Q: The target is a glycosyltransferase family 4 protein from Kingella kingae: MGNFQAVKNFPLTIELAKSLPSVQFYLVGSGELEQELKTAAKDVANITFVPFTPYIGSVFKQVDVQILPSHSEGLSMVILEGYQYDVPILAHAVGGIPEIVEHGKTGYLIEHNQMENYRVYLLELSKQPAQLAKLKQSTALYWQQRDFSGKRMAQEYVQLYKKLL

The starting minibinder is: MENKEILRELREIFRRAPDNESLKQKIIRLLRFLLRYWKNEGDMETIEKAMDFVREDFPEMEDYFEESLAQ

Folding the sequences together gives this model.
């Protein structure tokens, strides 16, 4: 059984969880529609909502794969945070995401953002623990070897935080 | 922006709004990520300064940050 984390596009993730009842999904973060999404998923037994936390490491230590089916155009800190815990990613191949995801090495790039294109990989990984373990090991190796533009990402977050003052 | 400047900006942001718990939590998360990233770059001087920030302003979190560096 795999434990998977999703951060954005909760409607797609809820549909995905319904299609994979033997896989535990963690929906992490707070959003403007969080309460509506909790209501929509209230009867889905394999979904757990996790509020935003600065201790994201405690979450990543418990999950096997991260899923990011968003339409984001920028670099995503959450992908790199997952790599720090050997957590590979399934992500929509848009914007800056192809810069930080190595297909087949740190996860999989999803060209068409449809539920089934995530489901096929998740099903395969959930049934083959040795394959998942190899992907996690490969993720750790690539994280240690590559510059993932972390400085630029940090600068963007600093500017965002200044706006919250 | 250089690593030390990023760190200085984060310390400044925290000190201008120390009662903003939401912003504090965001800073802690980003700083934890950056410590690991700076370790991979070999920037031990910035890491040392960052741990001074942690000890001074987030002492209850020191073990959490130390654990991140040990990985």
């Amino acid at each position: 059984m795999g434990n998977f984390q999703a951060v954005k596009n909760f409607p797609l993730t809820i549909e995905l969880a319904k299609s994979l009842p033997s896989v535990q999904f963690y929906l992490v973060g707070s959003g403007e529609l969080e309460q509506e999404l909790k209501t929509a998923a209230k009867d889905v037994a394999n979904i757990t909502f996790v509020p935003f936390t600065p201790y994201i490491g405690s979450v990543f230590k418990q999950v096997d794969v991260q899923i990011l089916p968003s339409h984001s155009e920028g670099l995503s800190m959450v992908i790199l945070e997952g790599y720090q815990y050997d957590v590979p990613i399934l992500a929509h191949a848009v914007g800056g995401i192809p810069e930080i995801v190595e297909h087949g090495k740190t996860g999989y790039l999803i060209e068409h953002n449809q539920m089934e294109n995530y489901r096929v990989y998740l099903l395969e990984l959930s049934k083959q623990p040795a394959q998942l373990a190899k992907l996690k090991q490969s993720t750790a190796l690539y994280w240690q070897q590559r510059d993932f533009s972390g400085k630029r990402m940090a600068q963007e977050y600093v500017q965002l935080y200044k706006k919250l003052l | 922006m250089e690593n030390k400047e990023i760190l200085r900006e984060l310390r400044e942001i925290f000190r201008r709004a120390p009662d903003n718990e939401s912003l504090k939590q965001k800073i802690i998360r980003l700083l934890r990520f950056l410590l690991r990233y700076w370790k991979n770059e070999g920037d031990m001087e910035t890491i040392e300064k960052a741990m001074d920030f942690v000890r001074e302003d987030f002492p209850e979190m020191e073990d959490y940050f130390e654990e991140s560096l040990a990985q």

A: Nothing here is measured in a lab; every structure and outcome is a computed prediction.

Q: What does Q71D do? The binder's terminal Q71 only grazes target K61 and Y85.

A: It is predicted to be tolerated, without benefit, so the parent sequence stays. D71 makes no lasting contact, suggesting that the glutamine contributes little.

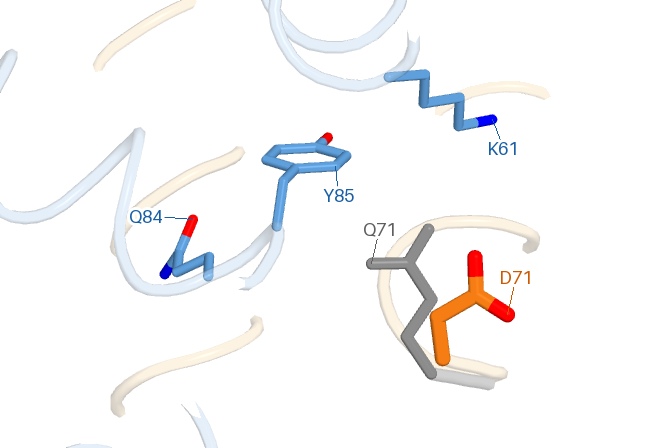
Q71D with target K61, Q84 and Y85, showing the old side chain in gray, the new in orange and target residues in blue. Each close-up shows one of several predicted models, with close polar atoms joined by dashes; the text goes by what most predictions agree on, which may be fewer bonds.

Q: What about L10V/R16L, in the binder's first helix? L10 rests against target V158, and R16 against target L165.

A: Computed binding goes down sharply, and the pair is dropped. No reliable bound arrangement emerges. Valine may be too short to reach V158, but either replacement could be responsible.

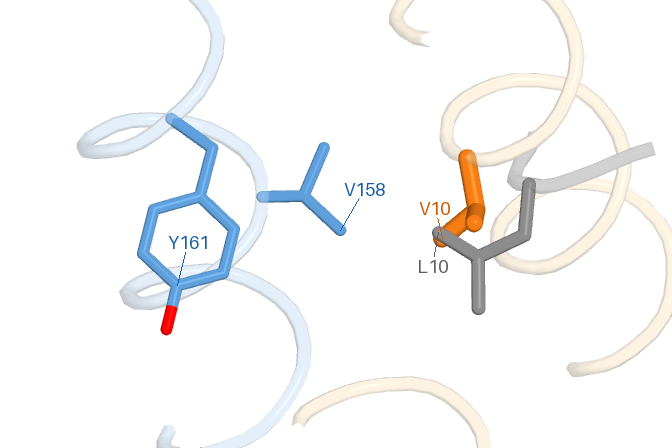
L10V with target V158 and Y161.

Q: And E9Y? Binder E9 lies against target V158 and forms a salt bridge with target K162.

A: This is a far poorer predicted binder and is discarded. Its placement is uncertain, but tyrosine removes the charge that pairs with K162 and adds bulk, both plausible costs.

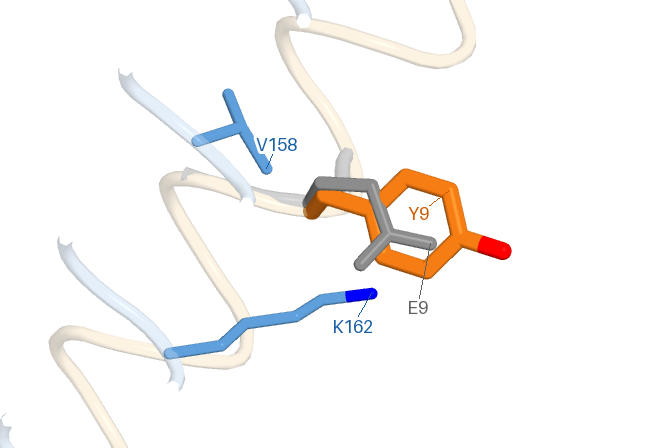
E9Y overlaid on the parent's pose, with target V158 and K162.

Q: How does I27T/Q71R fare? Binder I27, in the second helix, touches target Y161, while Q71 brushes target K61 and Y85.

A: Computed binding holds level, and the parent sequence stands. R71 hydrogen-bonds to the backbone of target Q84 and pairs with target D86, while T27 hardly reaches Y161. The gain and loss may cancel, or both may be minor.

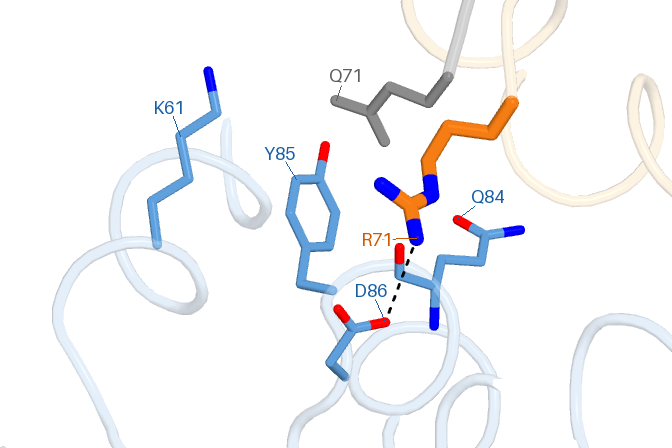
Q71R with target K61, Q84, Y85 and D86.

Q: What happens with N3D/L30F? Binder N3 skims target K151, and L30 sits against target M77, Y157 and Y161.

A: The pair is predicted to be tolerated but is not kept. D3 stays marginal, and F30 retains leucine's partners and adds target A154, which binder L34 loses. This hydrophobic patch seems to have room for a ring.

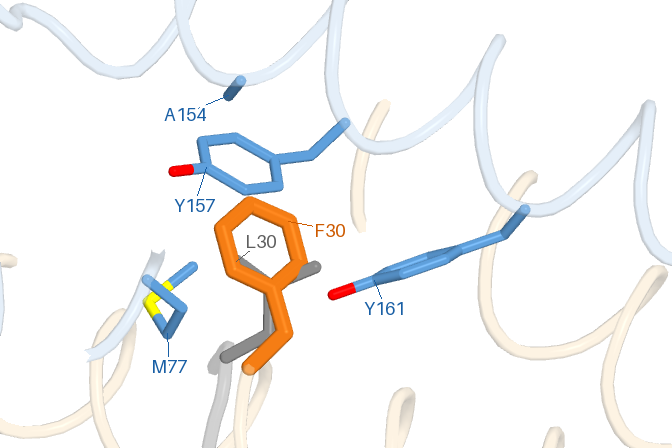
L30F with target M77, A154, Y157 and Y161.

Q: And E9L/I27P, changing the binder residues that meet target V158 and K162, and target Y161, respectively?

A: The modelled interface deteriorates severely, leaving no dependable placement, and the variant is dropped. Leucine cannot form the salt bridge, and proline probably disrupts the second helix because it lacks a backbone hydrogen-bond donor.

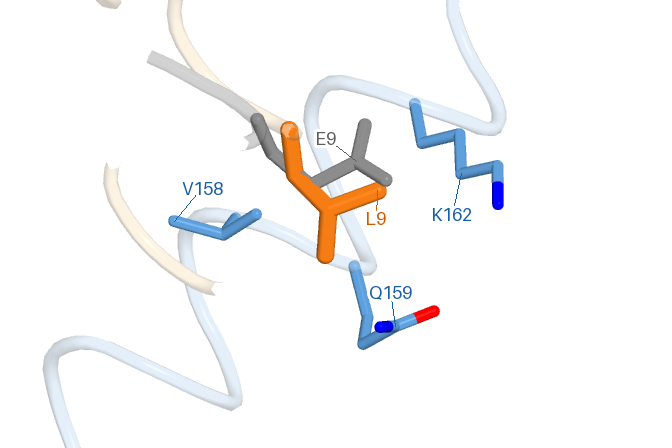
E9L with target V158, Q159 and K162.

Q: What of L30I/Y37W? Binder L30 meets target M77, Y157 and Y161, and Y37 hydrogen-bonds to target D147 and the G150 backbone.

A: Computed binding goes down, so neither is kept. The new contacts are uncertain. Isoleucine branches near the backbone and may fit less well, while tryptophan is bulkier than tyrosine and lacks its hydroxyl.

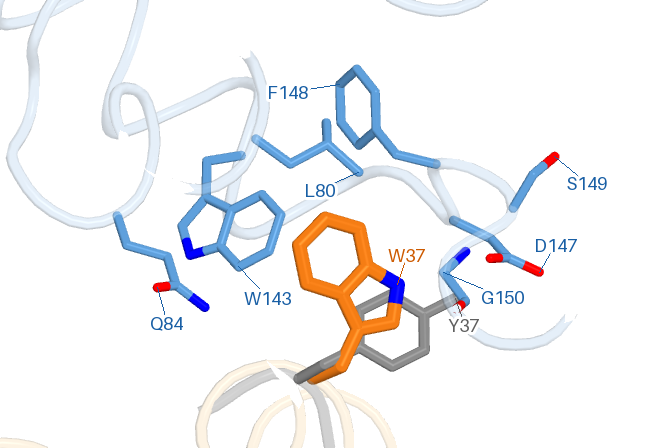
Y37W overlaid on the parent's pose, with target residues including W143, D147 and G150.

Q: How about R29D? Binder R29 lies along target M77 and forms a salt bridge with target E81.

A: It is predicted to be damaging and is set aside. The complex cannot be modelled confidently, but a short, negative side chain would probably lose the packing and repel E81.

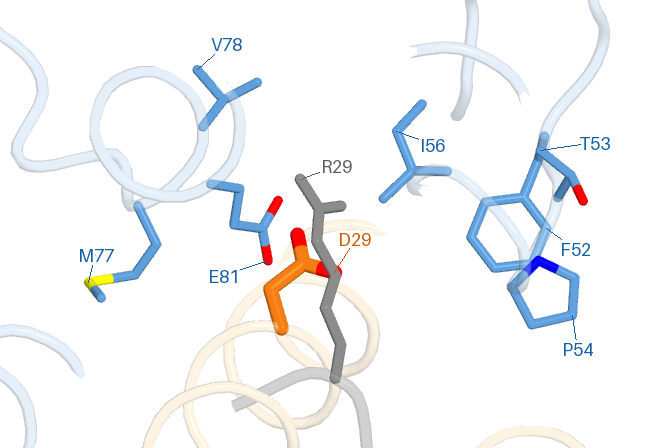
R29D with target residues including F52, P54, M77 and E81.

Q: And I13E/F33R? Binder I13 touches target Y161, K162 and L165, and F33 nestles among target M77, L80, E81 and Q84.

A: The variant is a much poorer predicted binder, with no trustworthy placement, and is dropped. Both replacements put charge against largely nonpolar surfaces, where shedding water is likely to be costly.

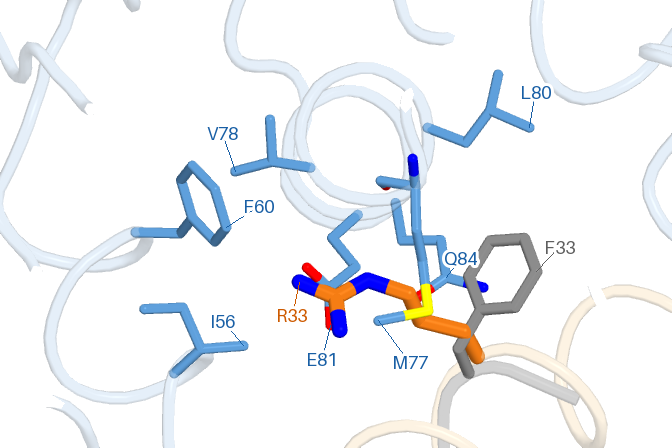
F33R overlaid on the parent's pose, with target residues including M77, L80, E81 and Q84.

Q: What does N40R do? Binder N40, late in the second helix, scarcely reaches target W143.

A: Computed binding goes up, and this becomes the parent sequence. R40 lies against target W143 and Q144 and hydrogen-bonds to the backbones of target W143 and R146. Arginine's length apparently spans a gap that asparagine cannot, bringing its donors to backbone carbonyls.

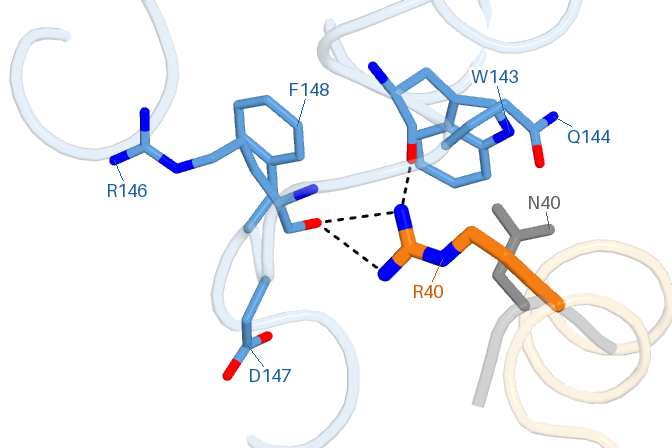
N40R with target W143, Q144, R146, D147 and F148.

Q: And R36L/Y37M? Binder R36 touches target Q84 and hydrogen-bonds to its backbone. Y37 contacts target W143 and G150, with hydrogen bonds to D147 and the G150 backbone.

A: The modelled interface improves, and both join the parent sequence. L36 still touches Q84, while M37 settles against target W143 and F148. Flexible methionine may suit these aromatic rings well enough to outweigh the lost hydrogen bonds, though the credit belongs to the pair.

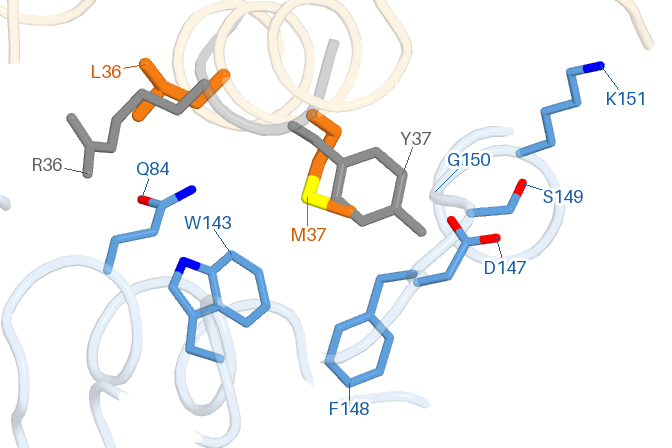
R36L/Y37M with target residues including Q84, W143, D147 and F148.

Q: What about E67K? Binder E67, in the fourth helix, only just meets target K61 in this parent.

A: It is a poorer predicted binder and is not retained. K67 has no stable target partner, and its positive charge may be repelled by K61.

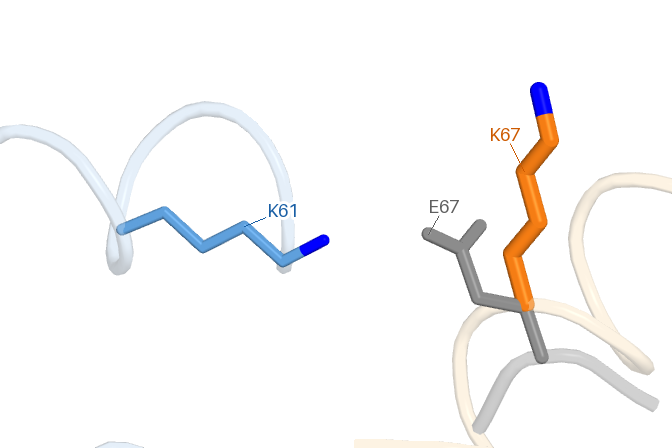
E67K with target K61.

Q: How does M61F/E67A compare? Binder M61 rests on target P54 and Y55, and E67 grazes target K61.

A: The modelled interface deteriorates, so the parent sequence stays. F61 keeps the same partners, and A67 has none. The rigid ring or the missing charge could be the cause; the contacts do not settle it.

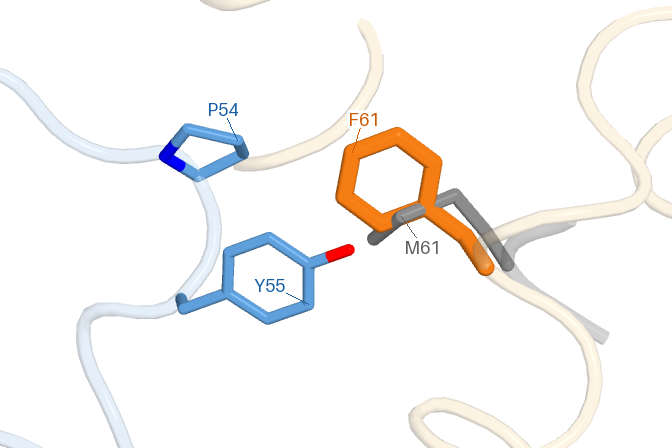
M61F with target P54 and Y55.

Q: And E67M/Q71D? Both original binder residues brush target K61, and Q71 also skims target Y85.

A: Computed binding goes down, and the pair is dropped. Neither new residue holds a target contact. Since Q71D alone is tolerated in the starting sequence, suspicion leans toward E67M, although the background differs.

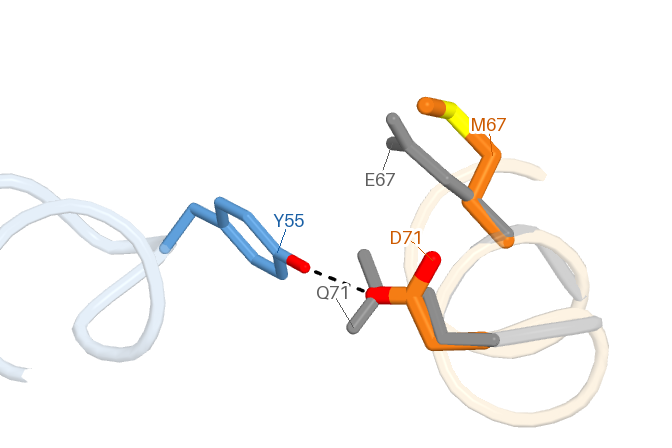
E67M/Q71D with target Y55, the old binder overlaid on the new pose.

Q: What comes of E2L/E9D? Binder E2 forms a salt bridge with target K151, and E9 pairs with target K162 while touching V158.

A: It is predicted to be damaging and is left behind. L2 touches target K151 and Q155 but cannot pair by charge. D9 keeps its salt bridge yet loses V158, so glutamate's extra carbon may matter, as may the lost charge at position 2.

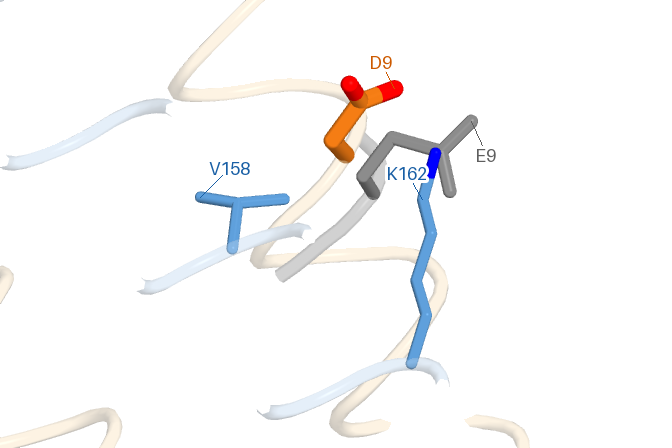
E9D with target V158 and K162.

Q: And I27V/D52E? Binder I27 leans on target Y161, while D52, in the third helix, has no regular target contact.

A: This is a better predicted binder and becomes the parent sequence. V27 only grazes Y161, E52 stays out of steady contact, and binder L23 now reaches target L165. The helices may settle differently, but the contacts do not clearly explain the gain.

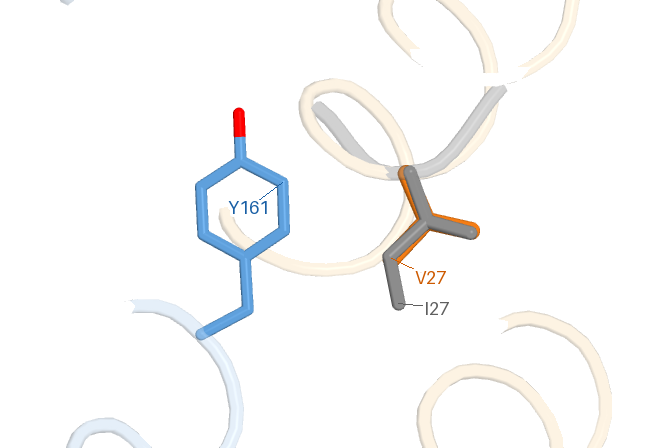
I27V with target Y161.

Q: What does E67M/Q71D do in this background? Binder E67 now forms a salt bridge with target K61, and Q71 has no stable partner.

A: Computed binding again goes down, and the parent sequence stands. Neither replacement engages the target, so the lost salt bridge may contribute.

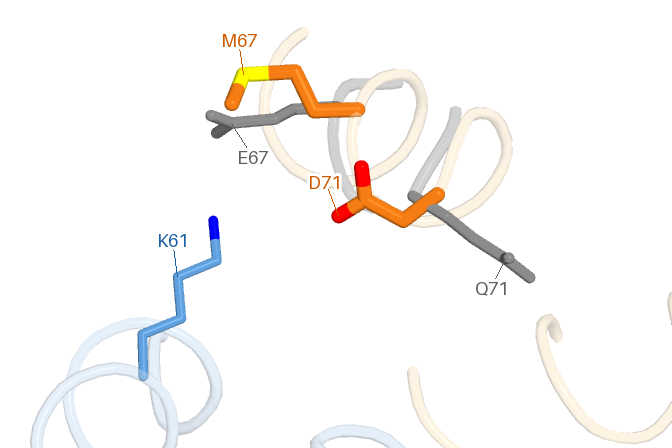
E67M/Q71D with target K61.

Q: And R32H/E67M? Binder R32 hydrogen-bonds to target Y85, and E67 pairs with target K61.

A: The modelled interface fares about the same, and the variant is not adopted. H32 hardly meets Y85, and M67 has no lasting contact. Losing E67 is therefore not always costly: histidine may compensate, or D71 may add to the earlier penalty. The contacts leave this unresolved.

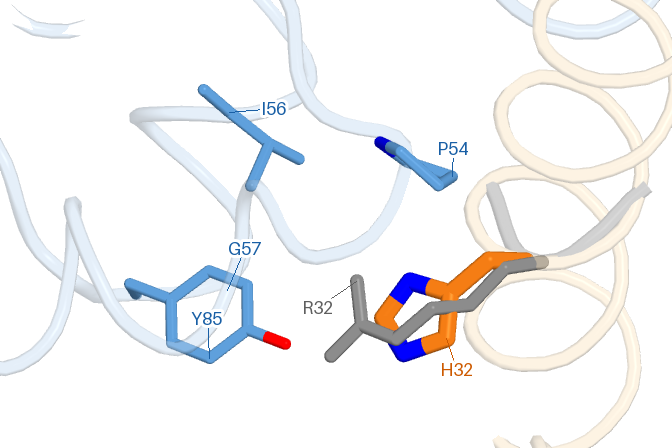
R32H with target P54, I56, G57 and Y85.

Q: Which sequence comes out best overall?

A: The one carrying I27V/R36L/Y37M/N40R/D52E, a far better predicted binder than the start, with a confidently modelled interface: MENKEILRELREIFRRAPDNESLKQKVIRLLRFLLLMWKREGDMETIEKAMEFVREDFPEMEDYFEESLAQ

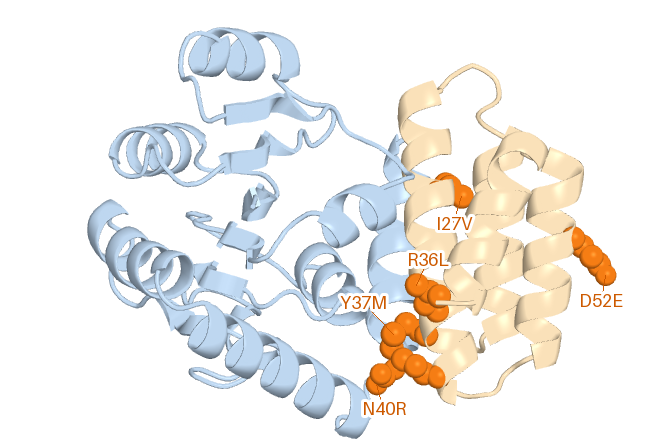
The final complex, with the target pale blue, the binder pale orange and side chains that differ from the start as orange spheres.

Q: What does this target want from a binder?

A: The predictions favor a hydrophobic center, with binder L10 and I13 against the target surface formed by V158, Y161 and L165, and binder L30 and F33 around target M77, L80 and Y157. Phenylalanine also appears to fit at position 30. Farther along that helix, they favor nonpolar L36 and M37 together, by target Q84, W143 and F148, and a long hydrogen-bond donor, R40, reaching the target backbone.

Around this center, they favor complementary charges: binder E9 with target K162, binder R29 with target E81 and, less certainly, binder E2 and E67 with target K151 and K61. They argue against reversing the charge at 29 or 67 and against replacing E9. Paired replacements also caution against charges at 13 and 33 and proline within the second helix. Extra contacts alone, such as those of binder R71, do not guarantee better computed binding.